Mutational analysis of a minibinder against a DNA packaging protein

The target was a DNA packaging protein.

Target sequence: MNDVTKVSDITVEKLADYLRLSDLTVEDETLLHTLLNVSKTFITKYTGRENLDDFPDFVIVVYLLCQDMYDNRTLYVDKGDFNQTVQTILGMHSINLL

Starting binder sequence: NNNDDDDDDLEERLQARVFYQYGRHDAGRALEKLENRPGRPLSEEERREFHGSAEFLRDAVDALVDPEQRALLRRQLRKFERLLEYLEALSQ

Computed backbone of the complex, before any changes:
């Protein structure tokens, strides 16, 4: 049962479940932790919101950002394809221009 | 290792990629919004919104490693900042 209701509820284990990963190595755990940190920092900077837990909609944003970074973790990343769902949700809660 | 920054480098590369993905798009949209805005003084809410966007774009520029992408985003940021300065001058 998914019991994640706010950003701070998202653990490495919850993220691994979302990405359908099992039997995590230490390297895997480090990578997933990094993805969570990058996602939260990005959401904070993009929206100007400091308390991400106030916005339950940010949970799926963290998952989507982590999935994109994980799926494209190779060094040969193409140009910046943004996710429309991410942009829409962040725009709804942003105190910045977008 | 000579890259004991490897974990930091990965985090920096991932951060740069996501900031670029959204920052380049947002810089264009932010610039368009300023260009199409009536030439009236900024409200307090608008001032906060535009300065927040400038801060995000500056952070995105600072996160970029690729000099070509960095230069492109920096140009957009400078255009955005010049328009913002003009609009703030209207408030006098």
């Amino acid at each position: 049962m998914n019991d994640v209701t706010k950003v701070s509820d998202i653990t490495v284990e919850k993220l691994a479940d979302y990405l359908r990963l099992s039997d995590l190595t230490v390297e895997d755990e480090t990578l997933l932790h990094t993805l969570l940190n990058v996602s939260k920092t990005f959401i904070t900077k993009y929206t100007g919101r400091e308390n991400l837990d106030d916005f339950p909609d940010f949970v799926i944003v963290v998952y989507l950002l982590c999935q994109d970074m994980y799926d494209n973790r190779t060094l040969y990343v193409d140009k910046g394809d943004f996710n429309q769902t991410v942009q829409t949700i962040l725009g709804m809660h942003s105190i910045n221009l977008l | 290792n000579n890259n004991d920054d490897d974990d930091d480098d990965l985090e920096e590369r991932l951060q740069a990629r996501v900031f670029y993905q959204y920052g380049r798009h947002d810089a264009g949209r932010a610039l368009e919004k300023l260009e199409n805005r009536p030439g009236r003084p900024l409200s307090e809410e608008e001032r906060r919104e535009f300065h927040g966007s400038a801060e995000f774009l500056r952070d995105a520029v600072d996160a970029l490693v690729d000099p070509e992408q960095r230069a492109l985003l920096r140009r957009q940021l400078r255009k955005f900042e010049r328009l913002l300065e003009y609009l703030e001058a209207l408030s006098q």

All structures and effects on binding described here were computed, and none was measured.

1. The first mutant of the binder combined Y to M at position 22, K to V at position 33 and E to Q at position 49. Y22 had lain among target F42, Y46, L65, F82, V86 and Q87 and hydrogen-bonded to the N83 backbone; K33 had touched target L98, and E49 target N96 and L97. Predicted binding was greatly reduced relative to the starting design. No reliable complex emerged. Loss of the well-enclosed tyrosine was the likeliest cause, although it was not isolated.

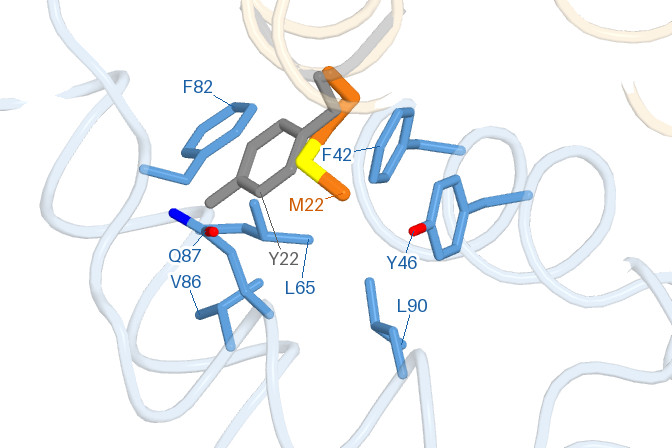
Y to M at binder position 22, with the old side chain in gray, the new one in orange and target residues, including F42, Y46 and F82, in blue. These views use one predicted model apiece and draw its polar contacts as dashes; the description keeps to bonds found in a majority of the models.

2. The mutation L to Y at position 14 replaced a side chain that rested on target V38 and M69. The mutant came out behind the starting design in the prediction. Tyrosine kept those contacts and also reached target L31 and L35, so its bulk or polar hydroxyl may have suited this nonpolar patch poorly.

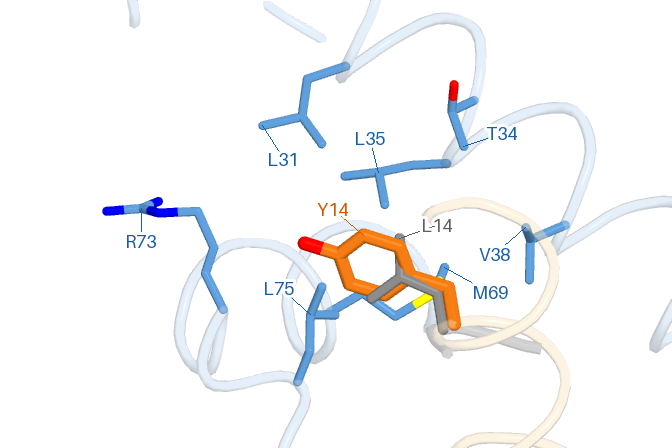
L to Y at binder position 14, with target L31, L35, V38 and M69.

3. K to R at position 33 was paired with E to A at position 49. The lysine had contacted target L98, and the glutamate target N96 and L97. Predicted binding was improved, and both mutations were carried forward. R33 lay against target L97 and L98 and hydrogen-bonded to the L98 backbone, while A49 kept the L97 contact. Binder R29, R48 and L57 also gained contacts with the target's C-terminal tail. A better fit of the tail may have accounted for the gain, but neither mutation could be credited alone.

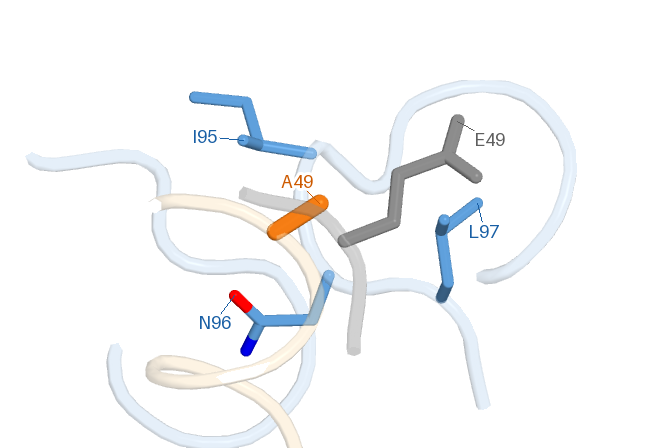
E to A at binder position 49, with target I95, N96 and L97.

4. D to E at position 26 lengthened a side chain that had hydrogen-bonded to target Y46 and Q87 and touched L98. Predicted affinity rose, making this the best design so far. The glutamate only grazed target Y46, while binder V18 gained contact with target M69 and binder H25 settled against target Q87. Improved packing nearby may have outweighed the lost hydrogen bonds.

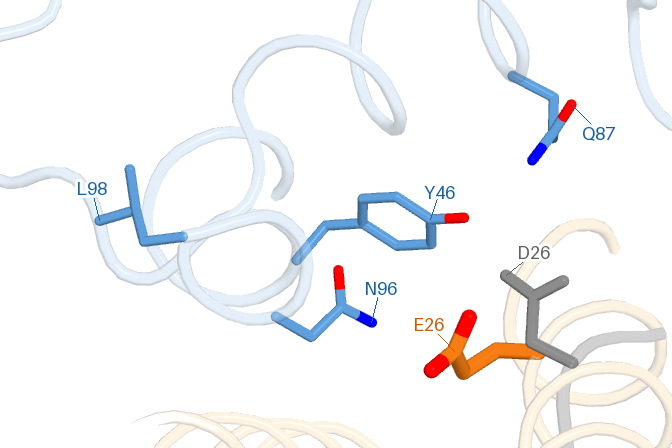
D to E at binder position 26, with target Y46, Q87 and L98.

5. L to Y at position 14 was introduced into the updated design, where the leucine touched target M69 and R73. The mutation was predicted to impair binding. Tyrosine again lay on target L31, L35, V38 and M69, but the newly gained contacts of binder V18 and H25 disappeared, suggesting that the larger ring disturbed the seating of the first helix.

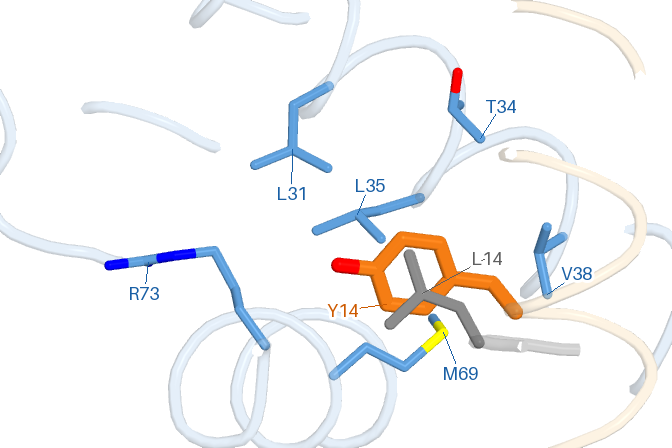
L to Y at binder position 14, with target L31, L35, M69 and R73.

6. This mutant carried H to T at position 25 and E to Y at position 45. The histidine had contacted target F82 and Q87, and the glutamate target L98. Predicted affinity fell sharply. T25 retained only target F82, and Y45 merely brushed target L97. Threonine may have been too short to stand in for histidine, although either mutation could have been responsible.

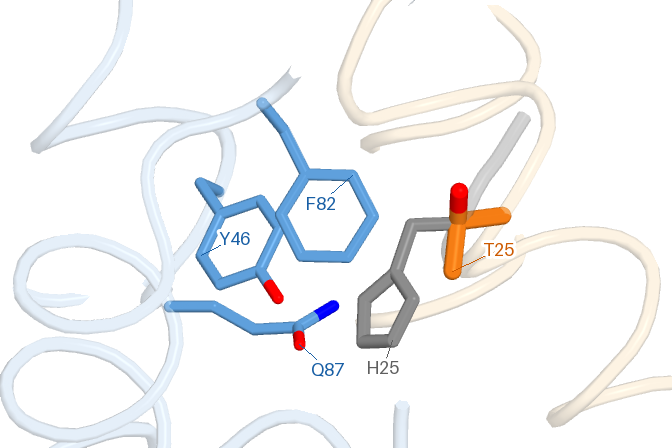
H to T at binder position 25, with target Y46, F82 and Q87.

7. F to L at position 19, Y to I at position 20 and R to Y at position 33 were made together. F19 had rested on target F42 and K45, Y20 had no stable partner, and R33 by now only skimmed target L97. The mutant came out far behind in the prediction. I20 met target D78 and Y33 met target L97, but binder L19 and D59 no longer packed against target K45. Poorer coverage of that lysine plausibly contributed.

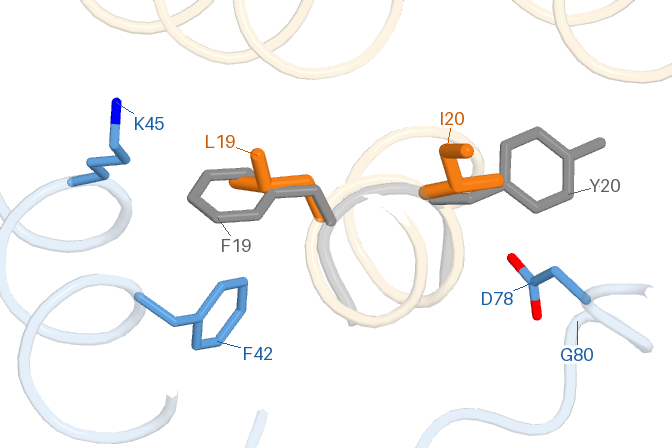
F to L at binder position 19 and Y to I at position 20, with target F42, K45, D78 and G80.

8. S to K at position 53 replaced a small residue of the second helix in marginal contact with target N96. The mutation was expected to hurt binding severely. The lysine reached target L98, while binder V18 lost target M69. A long, charged side chain may have been hard to accommodate beside the target's tail.

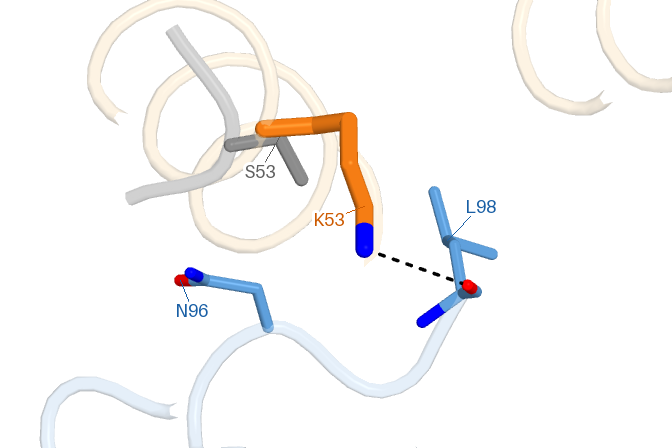
S to K at binder position 53, with target N96 and L98.

9. D to I at position 7, R to I at position 13 and E to M at position 45 exchanged charged residues for nonpolar ones. D7 had made no persistent contact, whereas R13 had touched target Y76 and E45 target L98. Predicted binding was much reduced. The binder could not be placed with confidence, leaving no contacts to explain the result.

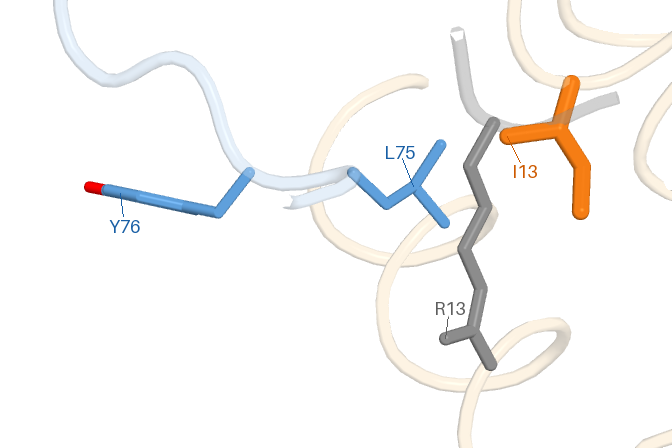
R to I at binder position 13, with target L75 and Y76.

10. R to V at position 17 was combined with R to W at position 33. R17 had formed a salt bridge with target D68 and lain against N72, while R33 had lightly touched target L97. Predicted affinity fell steeply. V17 contacted target M69 and N72 but could not pair with the aspartate, and W33 found no lasting partner. The missing salt bridge was a plausible cause, though not separable from the effect of the tryptophan.

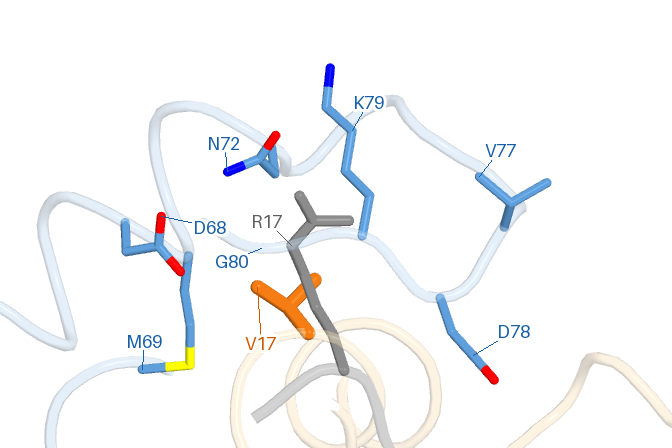
R to V at binder position 17, with target D68, M69, N72 and D78.

11. Q to I at position 15 altered a residue lying against target V38. In the prediction, this mutant came out behind the best design so far. Isoleucine reached only the same valine, and binder V18 lost target M69. The β-branched side chain may have shifted the local packing unfavorably.

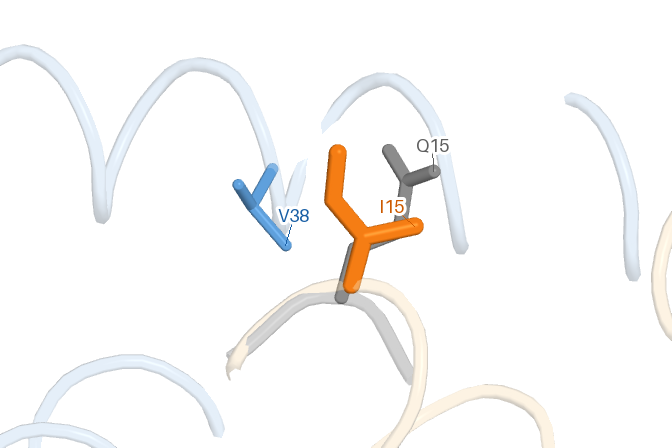
Q to I at binder position 15, with target V38.

12. V to A at position 18 accompanied E to K at position 45. The valine had contacted target F42 and M69, and the glutamate target L98. The pair was predicted to impair binding greatly. A18 kept only target F42, and K45 made no sustained contact. A gap in the hydrophobic interface, a looser hold on the tail, or both could have explained the loss.

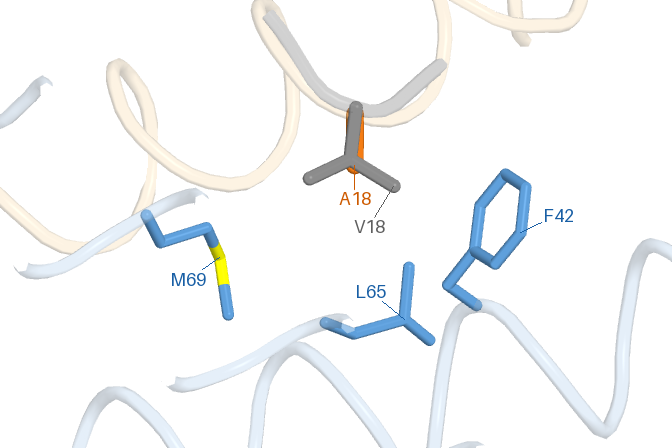
V to A at binder position 18, with target F42, L65 and M69.

13. This mutant combined L to P at position 14, Q to E at position 15 and F to N at position 56. L14 had touched target M69 and R73, Q15 target V38, and F56 target F42, K45 and Y46. It came out far behind in the prediction, with no dependable bound arrangement. Proline tends to break helices, and asparagine lacks the broad nonpolar face of phenylalanine, so several causes were possible.

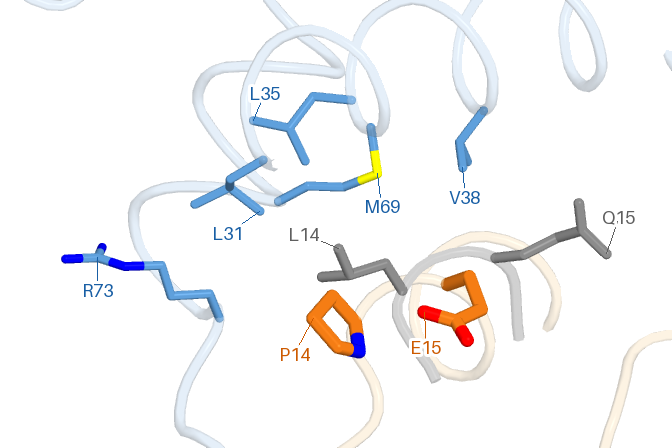
L to P at binder position 14 and Q to E at position 15, laid onto the earlier design's pose, with target V38, M69 and R73.

14. L to E at position 10 was made with V to I at position 18. The leucine had grazed target L31 and R73, and the valine had rested on target F42 and M69. Predicted binding was strongly reduced. E10 only brushed target L31, I18 exchanged target F42 for L65, and binder Y22 lost target Y46. The extra carbon may have crowded the central packing, although the new charge at position 10 could also have mattered.

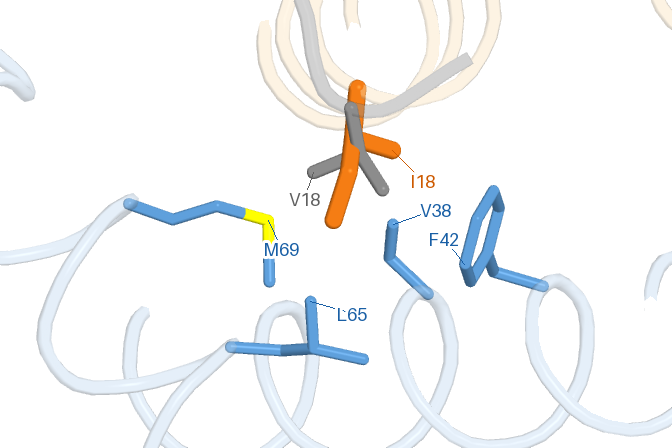
V to I at binder position 18, with target F42, L65 and M69.

15. L to I at position 10 changed only the branching of a residue in faint contact with target L31 and R73. A large fall in predicted affinity followed. Isoleucine remained just within reach of target L31, while binder V18 lost target M69 and binder H25 lost target Q87. These modest changes did not explain the size of the effect.

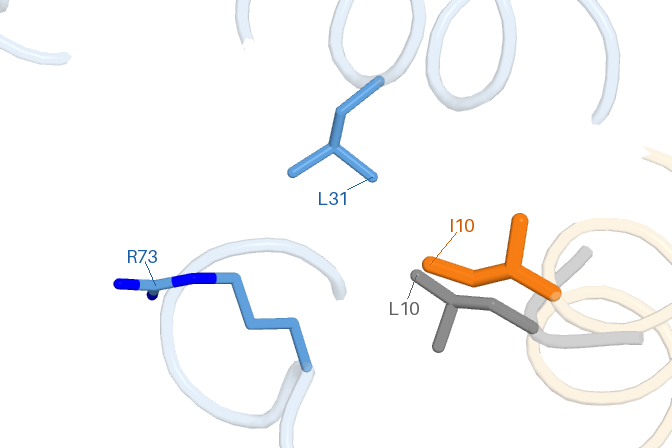
L to I at binder position 10, with target L31 and R73.

16. F to L at position 19 was made alone, removing the ring that lay on target F42 and K45. The mutation was expected to hurt binding. Leucine held F42 but missed K45, as in mutant 7, suggesting that the larger aromatic side chain was needed to span these target residues.

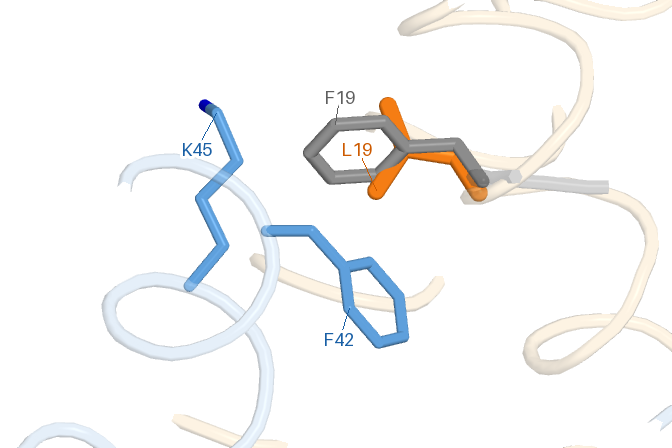
F to L at binder position 19, with target F42 and K45.

17. Y to I at position 22 replaced the residue that sat among target F42, Y46, L65, F82 and V86 and hydrogen-bonded to the N83 backbone. Predicted binding was drastically reduced, and no convincing complex was obtained. Together with mutant 1, this suggested that an aliphatic side chain could not replace a ring that filled the pocket and carried a hydroxyl to the backbone.

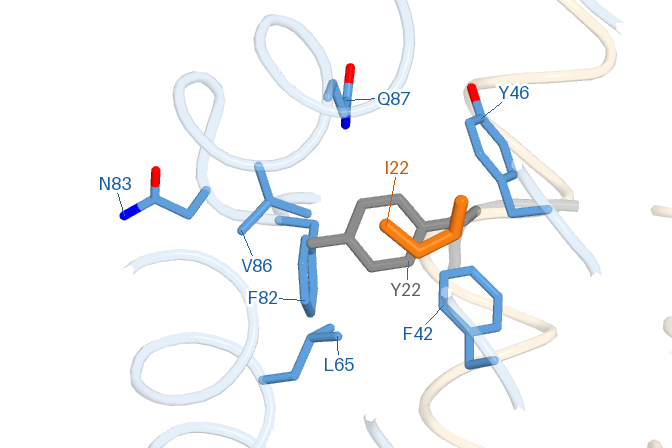
Y to I at binder position 22, with target F42, Y46, F82 and N83.

18. N to K at position 1, D to I at position 59 and Y to E at position 86 were introduced together. Of the original binder residues, only D59 had steadily engaged the target, through packing and a salt bridge with K45. The mutant came out ahead in the prediction and became the best design so far. I59 lay against target K45, binder K1 and E86 made no stable contacts, and binder R13 gained a hydrogen bond to the target R73 backbone. Nonpolar contact with the stem of the target lysine may have compensated for the salt bridge, but the individual contributions were unresolved.

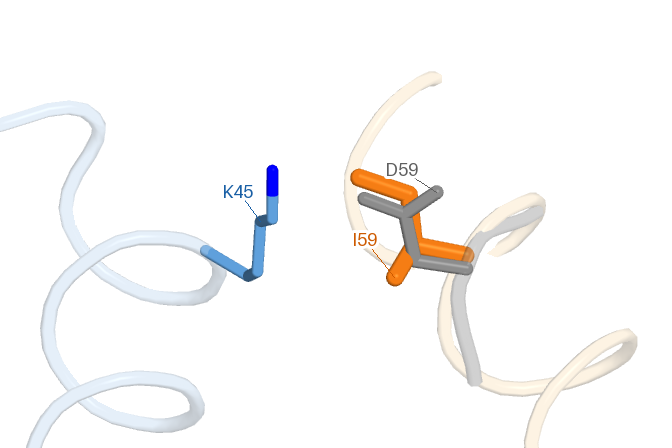
D to I at binder position 59, with target K45.

19. L to Y at position 14 was made in this new background, where the leucine touched target M69. Predicted affinity fell far below that of the best design so far. Tyrosine once more covered target L31, L35, V38 and M69, while binder R13, Q15 and V18 lost their respective contacts with target R73, V38 and M69. The ring appeared to gain its contacts at the expense of its neighbors.

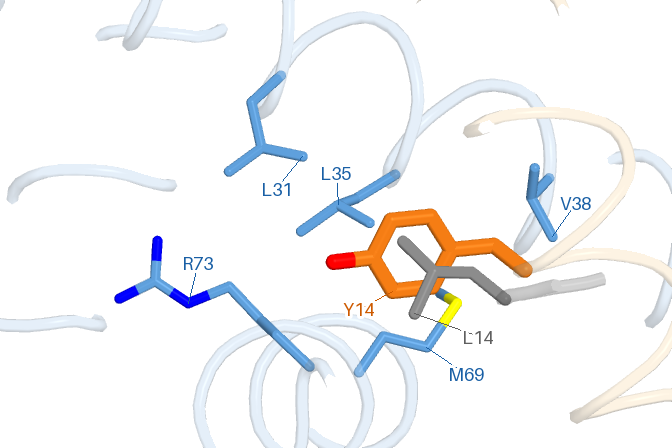
L to Y at binder position 14, with target L31, L35, V38, M69 and R73.

The best design overall was mutant 18, which had a confidently modelled interface and came out far ahead of the starting design in the prediction. It carried N to K at position 1, D to E at position 26, K to R at position 33, E to A at position 49, D to I at position 59 and Y to E at position 86.

Final binder sequence: KNNDDDDDDLEERLQARVFYQYGRHEAGRALERLENRPGRPLSEEERRAFHGSAEFLRIAVDALVDPEQRALLRRQLRKFERLLEELEALSQ

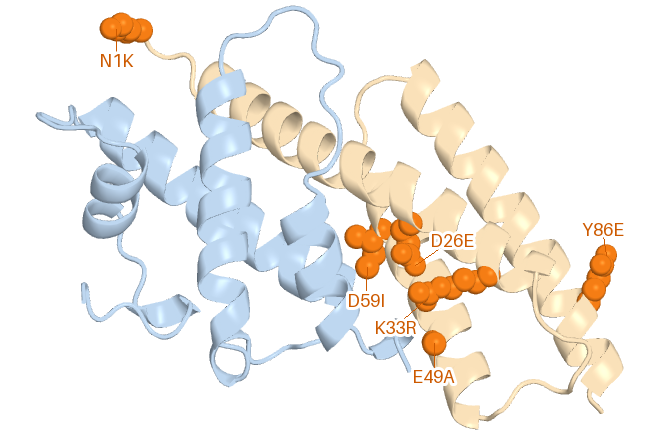
The final complex, with the target in pale blue, the binder in pale orange and side chains that differ from the starting design as orange spheres.

The predictions favored a binder whose first helix presented closely fitted hydrophobic residues to the surface around target F42. At its center was tyrosine at position 22, filling a largely aromatic pocket and bonding to the target N83 backbone. It was supported by leucine at 14 and valine at 18 against target M69, and by phenylalanines at 19 and, on the second helix, 56 across target F42 and K45. At the margins, the preferred design kept glutamine at 15, arginine at 17 paired with target D68 and D78, and histidine at 25 against target F82 and Q87. Positions 17, 18, 25 and 56 were changed only in combinations, so their requirements were less certain.

Glutamate was favored over aspartate at binder position 26. Small residues at 49 and 53 appeared to suit the target's tail, and isoleucine at 59 was compatible with target K45, although the changes at 33, 49 and 59 were never isolated. The predictions argued against an aliphatic residue at 22, leucine at 19, lysine at 53, isoleucine at 10 or 15, and tyrosine at 14, which touched more of the target yet reduced predicted binding in every background tested.